The target was the C-terminal domain of glutathione S-transferase Z1 from Arabidopsis thaliana.

Target sequence: DLHKRAVNYQAMSIVLSGIQPHQNLAVIRYIEEKINVEEKTAWVNNAITKGFTALEKLLVNCAGKHATGDEIYLADLFLAPQIHGAINRFQINMEPYPTLAKCYESYNELPAFQNALPEKQPDAPS

Starting minibinder sequence: MIEVKSEEEARRIAREKARSGELKAYVFRYRDNIYQFLAAENGPAVLWRLDPDGNEYPILVIRER

The predicted pose of the binder on its target:
């Protein structure tokens, strides 16, 4: 399905081009060092929330159990780690993004994805 | 978790694992980086690098298998 394929590529693009460059360590460390920690936090939060707003609009009419239906596909492979990191590293509130939150809950039910979380590995720091 | 000797080895193994067509995930480790491989059933796969500061980078994307 060309529409499903296009939506999945758009979701990947939002993560790769819209969110990831702005939360990169080199970028956010530079802001923190040159301005302060509050501006770094604002920068990251702004980038993530803008990206999640775009993702929510993109997916709201095509999501099923997962991002674009009932099966895991390309978008889900980007959403799972992006949302996990946003919540656990940057404390992003998912309330404004109910479609993304539903997807994330579905990923939490997949043993394969849960067993691959970095914090669940035997020698994880936490 | 699979320990590897380089980031390129993580990519190589991820490509090998992607051929199975199974819904799978694997974790690799190289130095202080953790790599999360996620694969859809008979579909795309992604290898993420997670550095020790928690930054996440998709370093390999396989769109069709």
């Amino acid at each position: 399905d060309l529409h499903k394929r296009a939506v999945n590529y758009q979701a990947m693009s939002i993560v790769l081009s819209g969110i990831q460059p702005h939360q990169n360590l080199a970028v956010i460390r530079y802001i923190e060092e040159k301005i302060n920690v509050e501006e770094k936090t604002a920068w990251v939060n702004n980038a993530i929330t803008k990206g999640f707003t775009a993702l929510e609009k993109l997916l709201v009419n095509c999501a099923g159990k997962h991002a674009t239906g009932d099966e895991i596909y390309l978008a889900d492979l980007f959403l799972a780690p992006q949302i996990h990191g946003a919540i656990n590293r940057f404390q992003i509130n998912m309330e404004p993004y109910p479609t993304l939150a539903k997807c994330y809950e579905s990923y939490n039910e997949l043993p394969a994805f849960q067993n691959a979380l970095p914090e669940k590995q035997p020698d994880a720091p936490s | 978790m699979i320990e590897v000797k380089s980031e390129e080895e993580a990519r190589r193994i991820a490509r090998e694992k992607a051929r199975s067509g199974e819904l799978k995930a694997y974790v690799f480790r190289y130095r202080d980086n953790i790599y999360q491989f996620l694969a859809a059933e008979n579909g795309p796969a992604v290898l993420w690098r997670l550095d020790p500061d928690g930054n996440e980078y998709p370093i390999l994307v396989i769109r069709e298998r």

All structures and changes in binding described here were predicted by computation, not observed in experiments.

The first candidate, M1→R/E56→I, was about as good a predicted binder as the start. In a binder loop, M1 had rested against target Q121, whereas arginine formed a salt bridge with target D123. On strand 4, isoleucine packed against target Q20 and P81, which E56 had only grazed. These plausible contacts brought no net gain, and the start remained the running best.

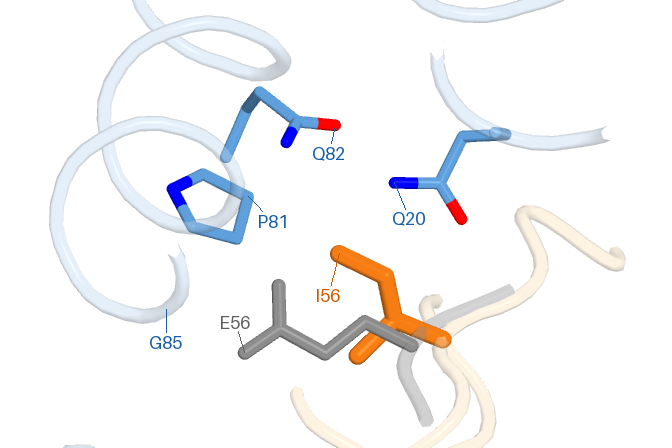
E56→I near target Q20, P81 and G85, with the old side chain gray, the new one orange and target residues blue. The close-ups each come from a single predicted structure, whose polar contacts are dashed; the text counts only contacts that most of the models share.

L38→A/W48→Y/R63→E gave a poorer predicted binder and was dropped. On strand 2, L38 had packed against target L77, P81 and F113, a hydrophobic patch that alanine hardly reached. On strand 3, tyrosine preserved the contacts of W48, including its hydrogen bond to the target L77 backbone, while loop residue E63 hydrogen-bonded to target Y9. The lost packing may have mattered, as may the loss of binder Q36's hydrogen bond to the target A116 backbone.

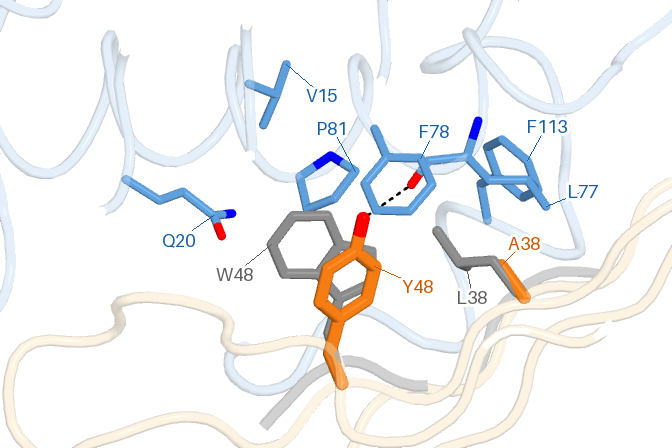
W48→Y and L38→A beside target L77, F78, P81 and F113.

With Y26→E/Q36→L/P44→Y/W48→A, the design became a far poorer predicted binder. It could not be placed reliably on the target, so only the old contacts offered clues. Binder Y26 had contributed little contact, but Q36 and W48 had both hydrogen-bonded to the target backbone, which leucine and alanine side chains cannot do. Binder P44 had nestled against target Y73, L74 and L77.

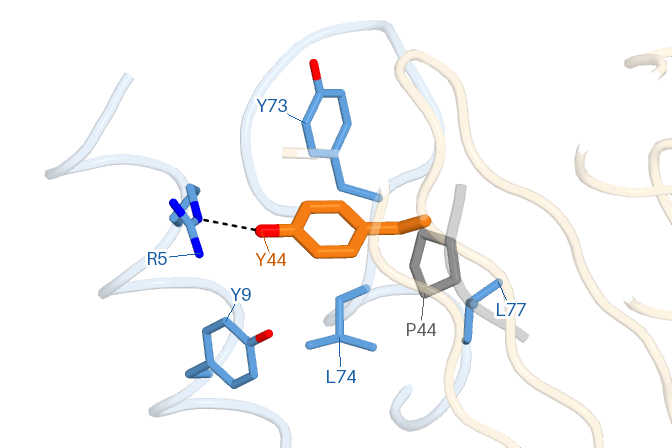
P44→Y with target Y73, L74 and L77.

A25→Y/A40→L/W48→R/G54→W also made a much poorer predicted binder, with no dependable binding geometry. Three small binder residues grew, including A40 beside target I72 and G54, whose backbone had bonded to target R89. Arginine put a charge where tryptophan had covered target F78 and P81. Either crowding or mismatched chemistry could have been responsible.

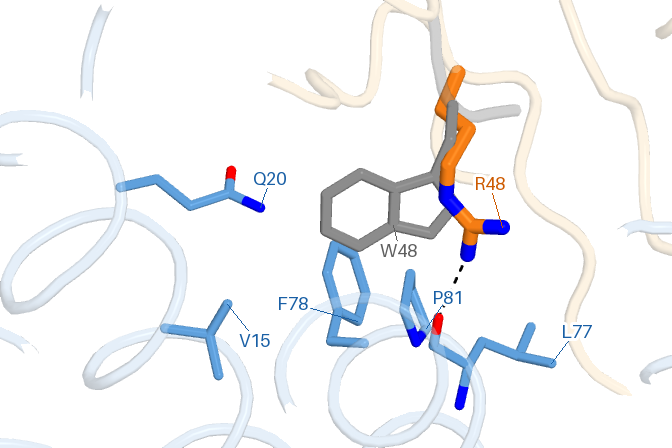
W48→R among target L77, F78 and P81.

The candidate A25→L/A40→V/W48→L was a poorer predicted binder than the start. The binder shifted, with its new L25 against target A112 and F113, and position 40 moving from target I72 to Y73. Leucine at 48 touched target L77 and F78 but lacked the backbone hydrogen bond and the P81 contact, suggesting that hydrophobicity alone did not replace tryptophan.

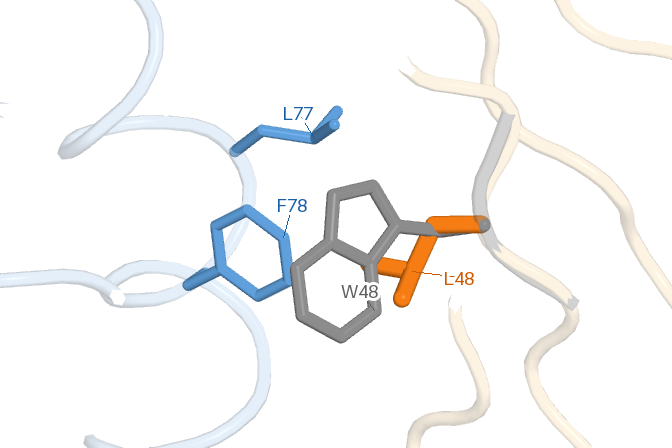
W48→L at target L77 and F78, with the old binder superimposed on the new pose.

D32→K/Q36→H/P44→L produced a poorer predicted binder, leaving the start in place. Binder loop position 32 had no lasting target contact in either form. Histidine stayed against target A116 but lost glutamine's hydrogen bond, and leucine at 44 retained only target L74 among proline's partners. Histidine may have been unable to place a donor where the flexible glutamine could.

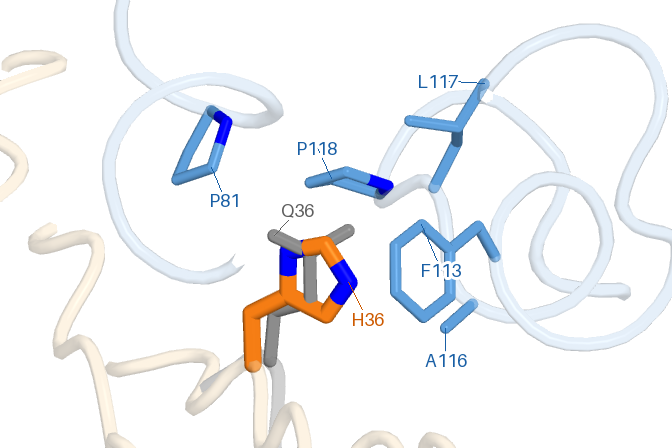
Q36→H near target A116, L117 and P118.

Y26→K/I34→T/D53→E yielded a better predicted binder, and all three substitutions entered the running best. Position 26 still skimmed target A116, and position 34 still met target P118. Loop residue E53 kept the packing on target L25 but lost a backbone hydrogen bond to target R89. Elsewhere, binder A25 gained contact with target F113, binder M1 eased away from target Q121, and binder E3 no longer lay close to target D123. Relief of that like-charge pairing may have helped, although the contacts singled out no substitution.

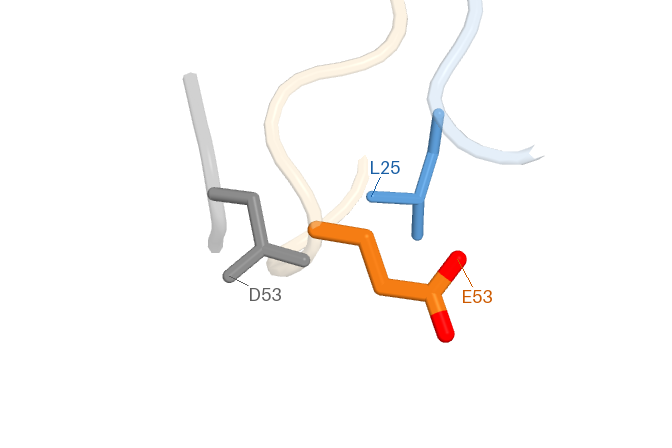
D53→E beside target L25.

Against this new running best, Q36→L/W48→Y/V61→K was a far poorer predicted binder. No trustworthy pose emerged. Leucine again removed the side chain that bonded to target A116, tyrosine reduced the ring at 48, and lysine introduced charge on strand 4 where valine had met target F78. Any of these could have contributed.

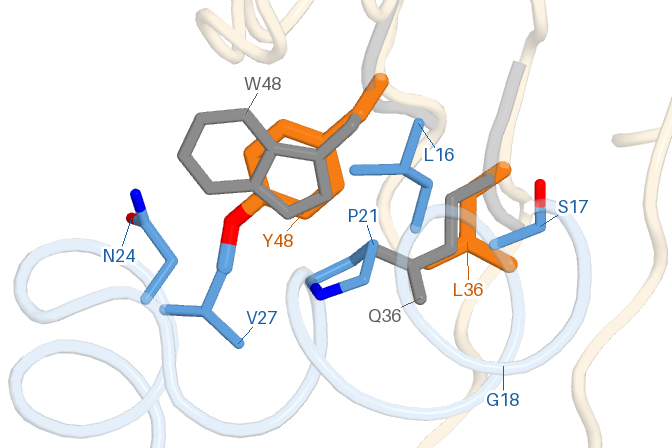
W48→Y and Q36→L with target L16, S17, P21 and N24, the old binder overlaid on the new pose.

K17→L/P44→A made a better predicted binder and was carried forward. Position 17, on the binder's helix, had no steady target contact before or after. Alanine at 44 kept only target L74, but binder A40 now reached target Y73 and L77, and binder N42 also met Y73. A small residue may have let its neighbours settle closer, consistent with the poorer candidates bearing tyrosine or leucine here. An effect of L17 on the binder's own fold could not be excluded.

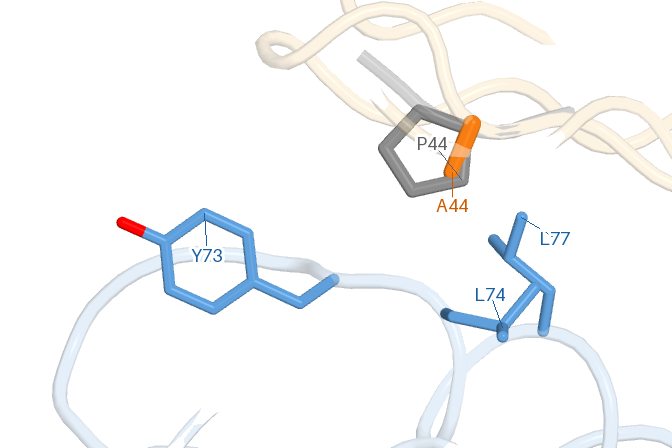
P44→A next to target Y73, L74 and L77.

S20→K/K24→L/Y30→F/D32→K resulted in a slightly better predicted binder, which became the running best. Of these binder positions, only 24, on strand 1, brushed the target, at A112, and it did so with either side chain. Binder A40 lost its recently acquired contacts with target Y73 and L77. The contacts did not explain this small gain.

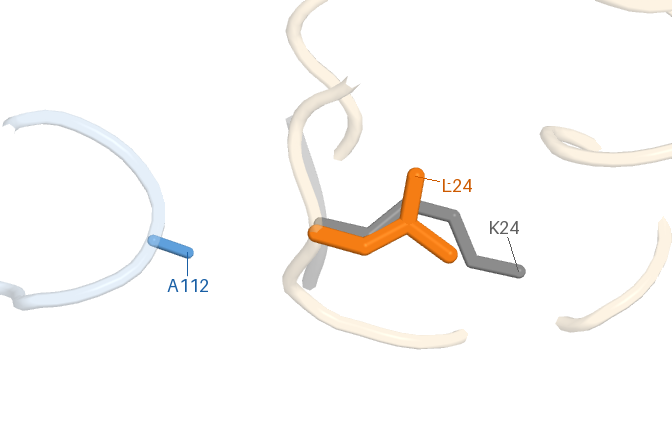
K24→L beside target A112.

The pair N42→Y/N55→Q gave a poorer predicted binder and was not kept. Tyrosine in the loop retained target Y73 and added a hydrogen bond to target E71. On strand 4, glutamine preserved the bond to the target L25 backbone and also packed on target N24, while binder E56 gained a salt bridge to target R89. However, binder Y57 lost its hydrogen bond to N24, which may have outweighed the additions.

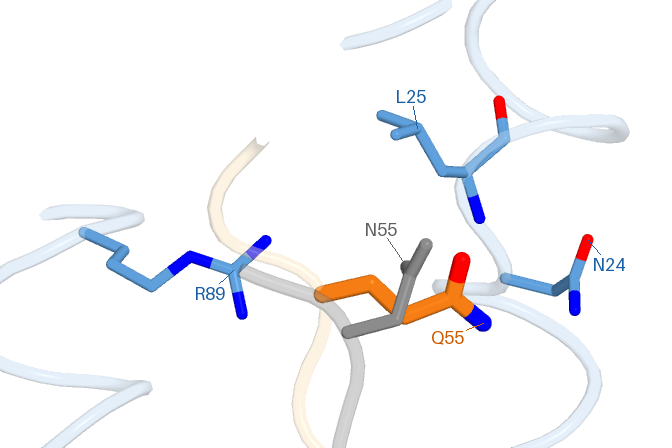
N55→Q with target N24, L25 and R89.

Q36→L/N42→I/A45→W was a much poorer predicted binder, and its position on the target was uncertain. Binder N42 had leaned on target Y73, and A45 had only grazed target L77, perhaps from a space unsuited to tryptophan. Every candidate carrying Q36→L had lacked a reliable pose, which pointed to the hydrogen bond with target A116, although that substitution never came alone.

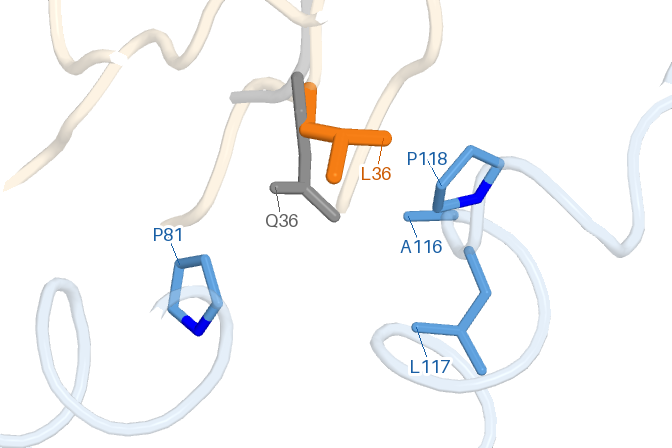
Q36→L near target P81, A116 and P118.

Introducing M1→H/L24→Y/N42→L/V46→Y led to a far poorer predicted binder. The first three substitutions left their own contacts essentially unchanged. On strand 3, V46 had sat on target L77 and F78; tyrosine extended to target P81 and hydrogen-bonded to the L77 backbone. Binder W48 lost its own bond to that backbone, and binder P58 lost target F78. The larger ring seemed to compete with its neighbours for the same surface.

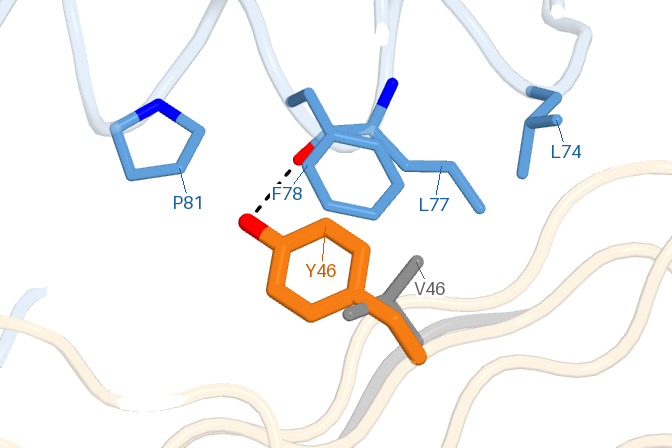
V46→Y among target L74, L77, F78 and P81.

R29→Y/V46→M/L50→W/E64→F likewise made a far poorer predicted binder. Binder R29's salt bridge to target D123 gave way to a hydrogen bond with that residue's backbone and nearby packing. Tryptophan at 50 kept target P118, and phenylalanine at 64 spread over target R5, N8, Y9 and L74. Methionine at 46 reached target P81, as tyrosine had, and binder W48 again lost its hydrogen bond, as did binder Y57. Extra packing apparently did not make up for the lost polar interactions.

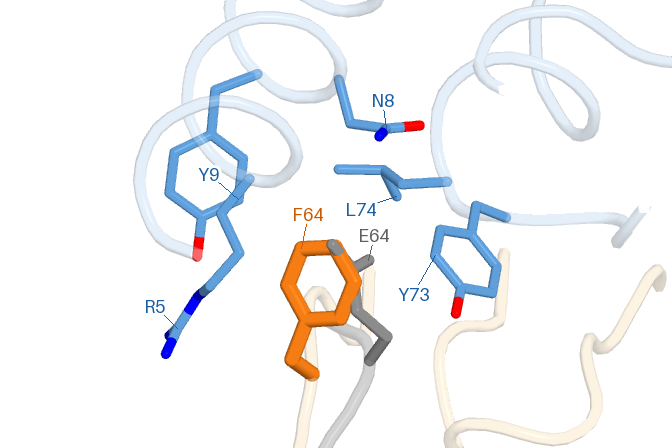
E64→F with target R5, N8, Y9 and L74.

L23→W/V46→F/W48→A/E53→V was a much poorer predicted binder than the running best, and no pose could be assigned with confidence. The substitutions enlarged binder L23, previously against target I72 and F113, and removed binder E53's salt bridge to the target's R29. An aromatic ring at 46 did not rescue a design lacking tryptophan at 48, at least in this combination.

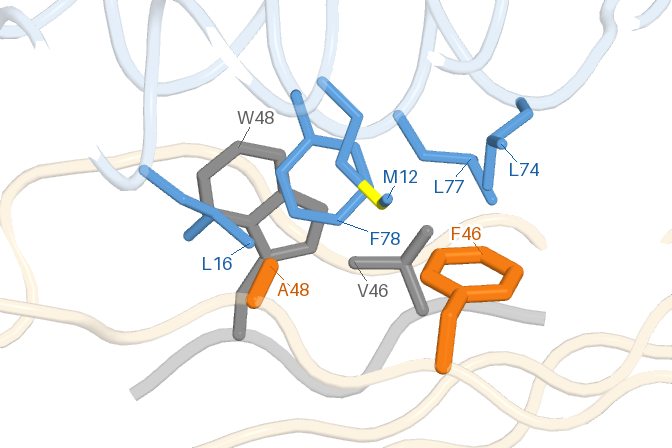
V46→F and W48→A near target L16, L77 and F78, with the old binder aligned to the new pose.

The best design overall was the tenth candidate, a far better predicted binder than the start, with a confidently modelled interface. It carried K17→L/S20→K/K24→L/Y26→K/Y30→F/D32→K/I34→T/P44→A/D53→E.

Final sequence: MIEVKSEEEARRIARELARKGELLAKVFRFRKNTYQFLAAENGAAVLWRLDPEGNEYPILVIRER

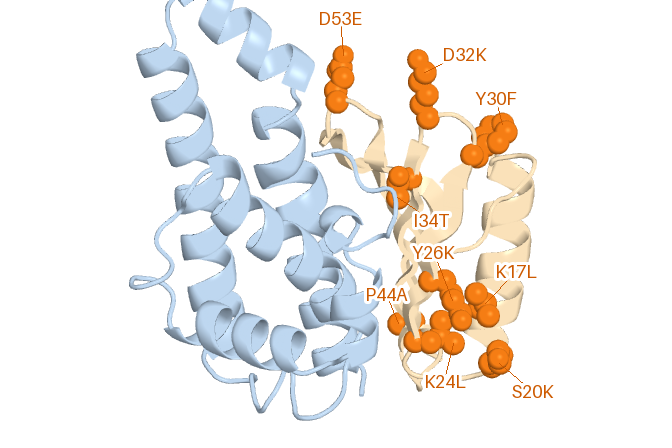
The whole final complex, with the target pale blue, the binder pale orange and side chains that differ from the start as orange spheres.

Taken together, the predictions favored a binder whose strands covered target L77, F78, P81 and F113 with well-fitted hydrophobic side chains: leucine at 38, compact valines at 46 and 61, and tryptophan at 48. They also favored hydrogen bonds from binder W48 and Q36 to the target backbone at L77 and A116, respectively. Around that core, the best design had a small alanine at 44, kept N55 and Y57 bonded to target L25 and N24, and paired binder R29 with target D123 and binder E53 with target R29.

The predictions disfavored candidates that replaced W48 or Q36, shrank L38, or enlarged positions 44 and 46, even when new contacts appeared. Because substitutions always came in groups, these preferences remained inferences. The predicted gains came from changes at the rim of the interface or away from it, with the core left intact.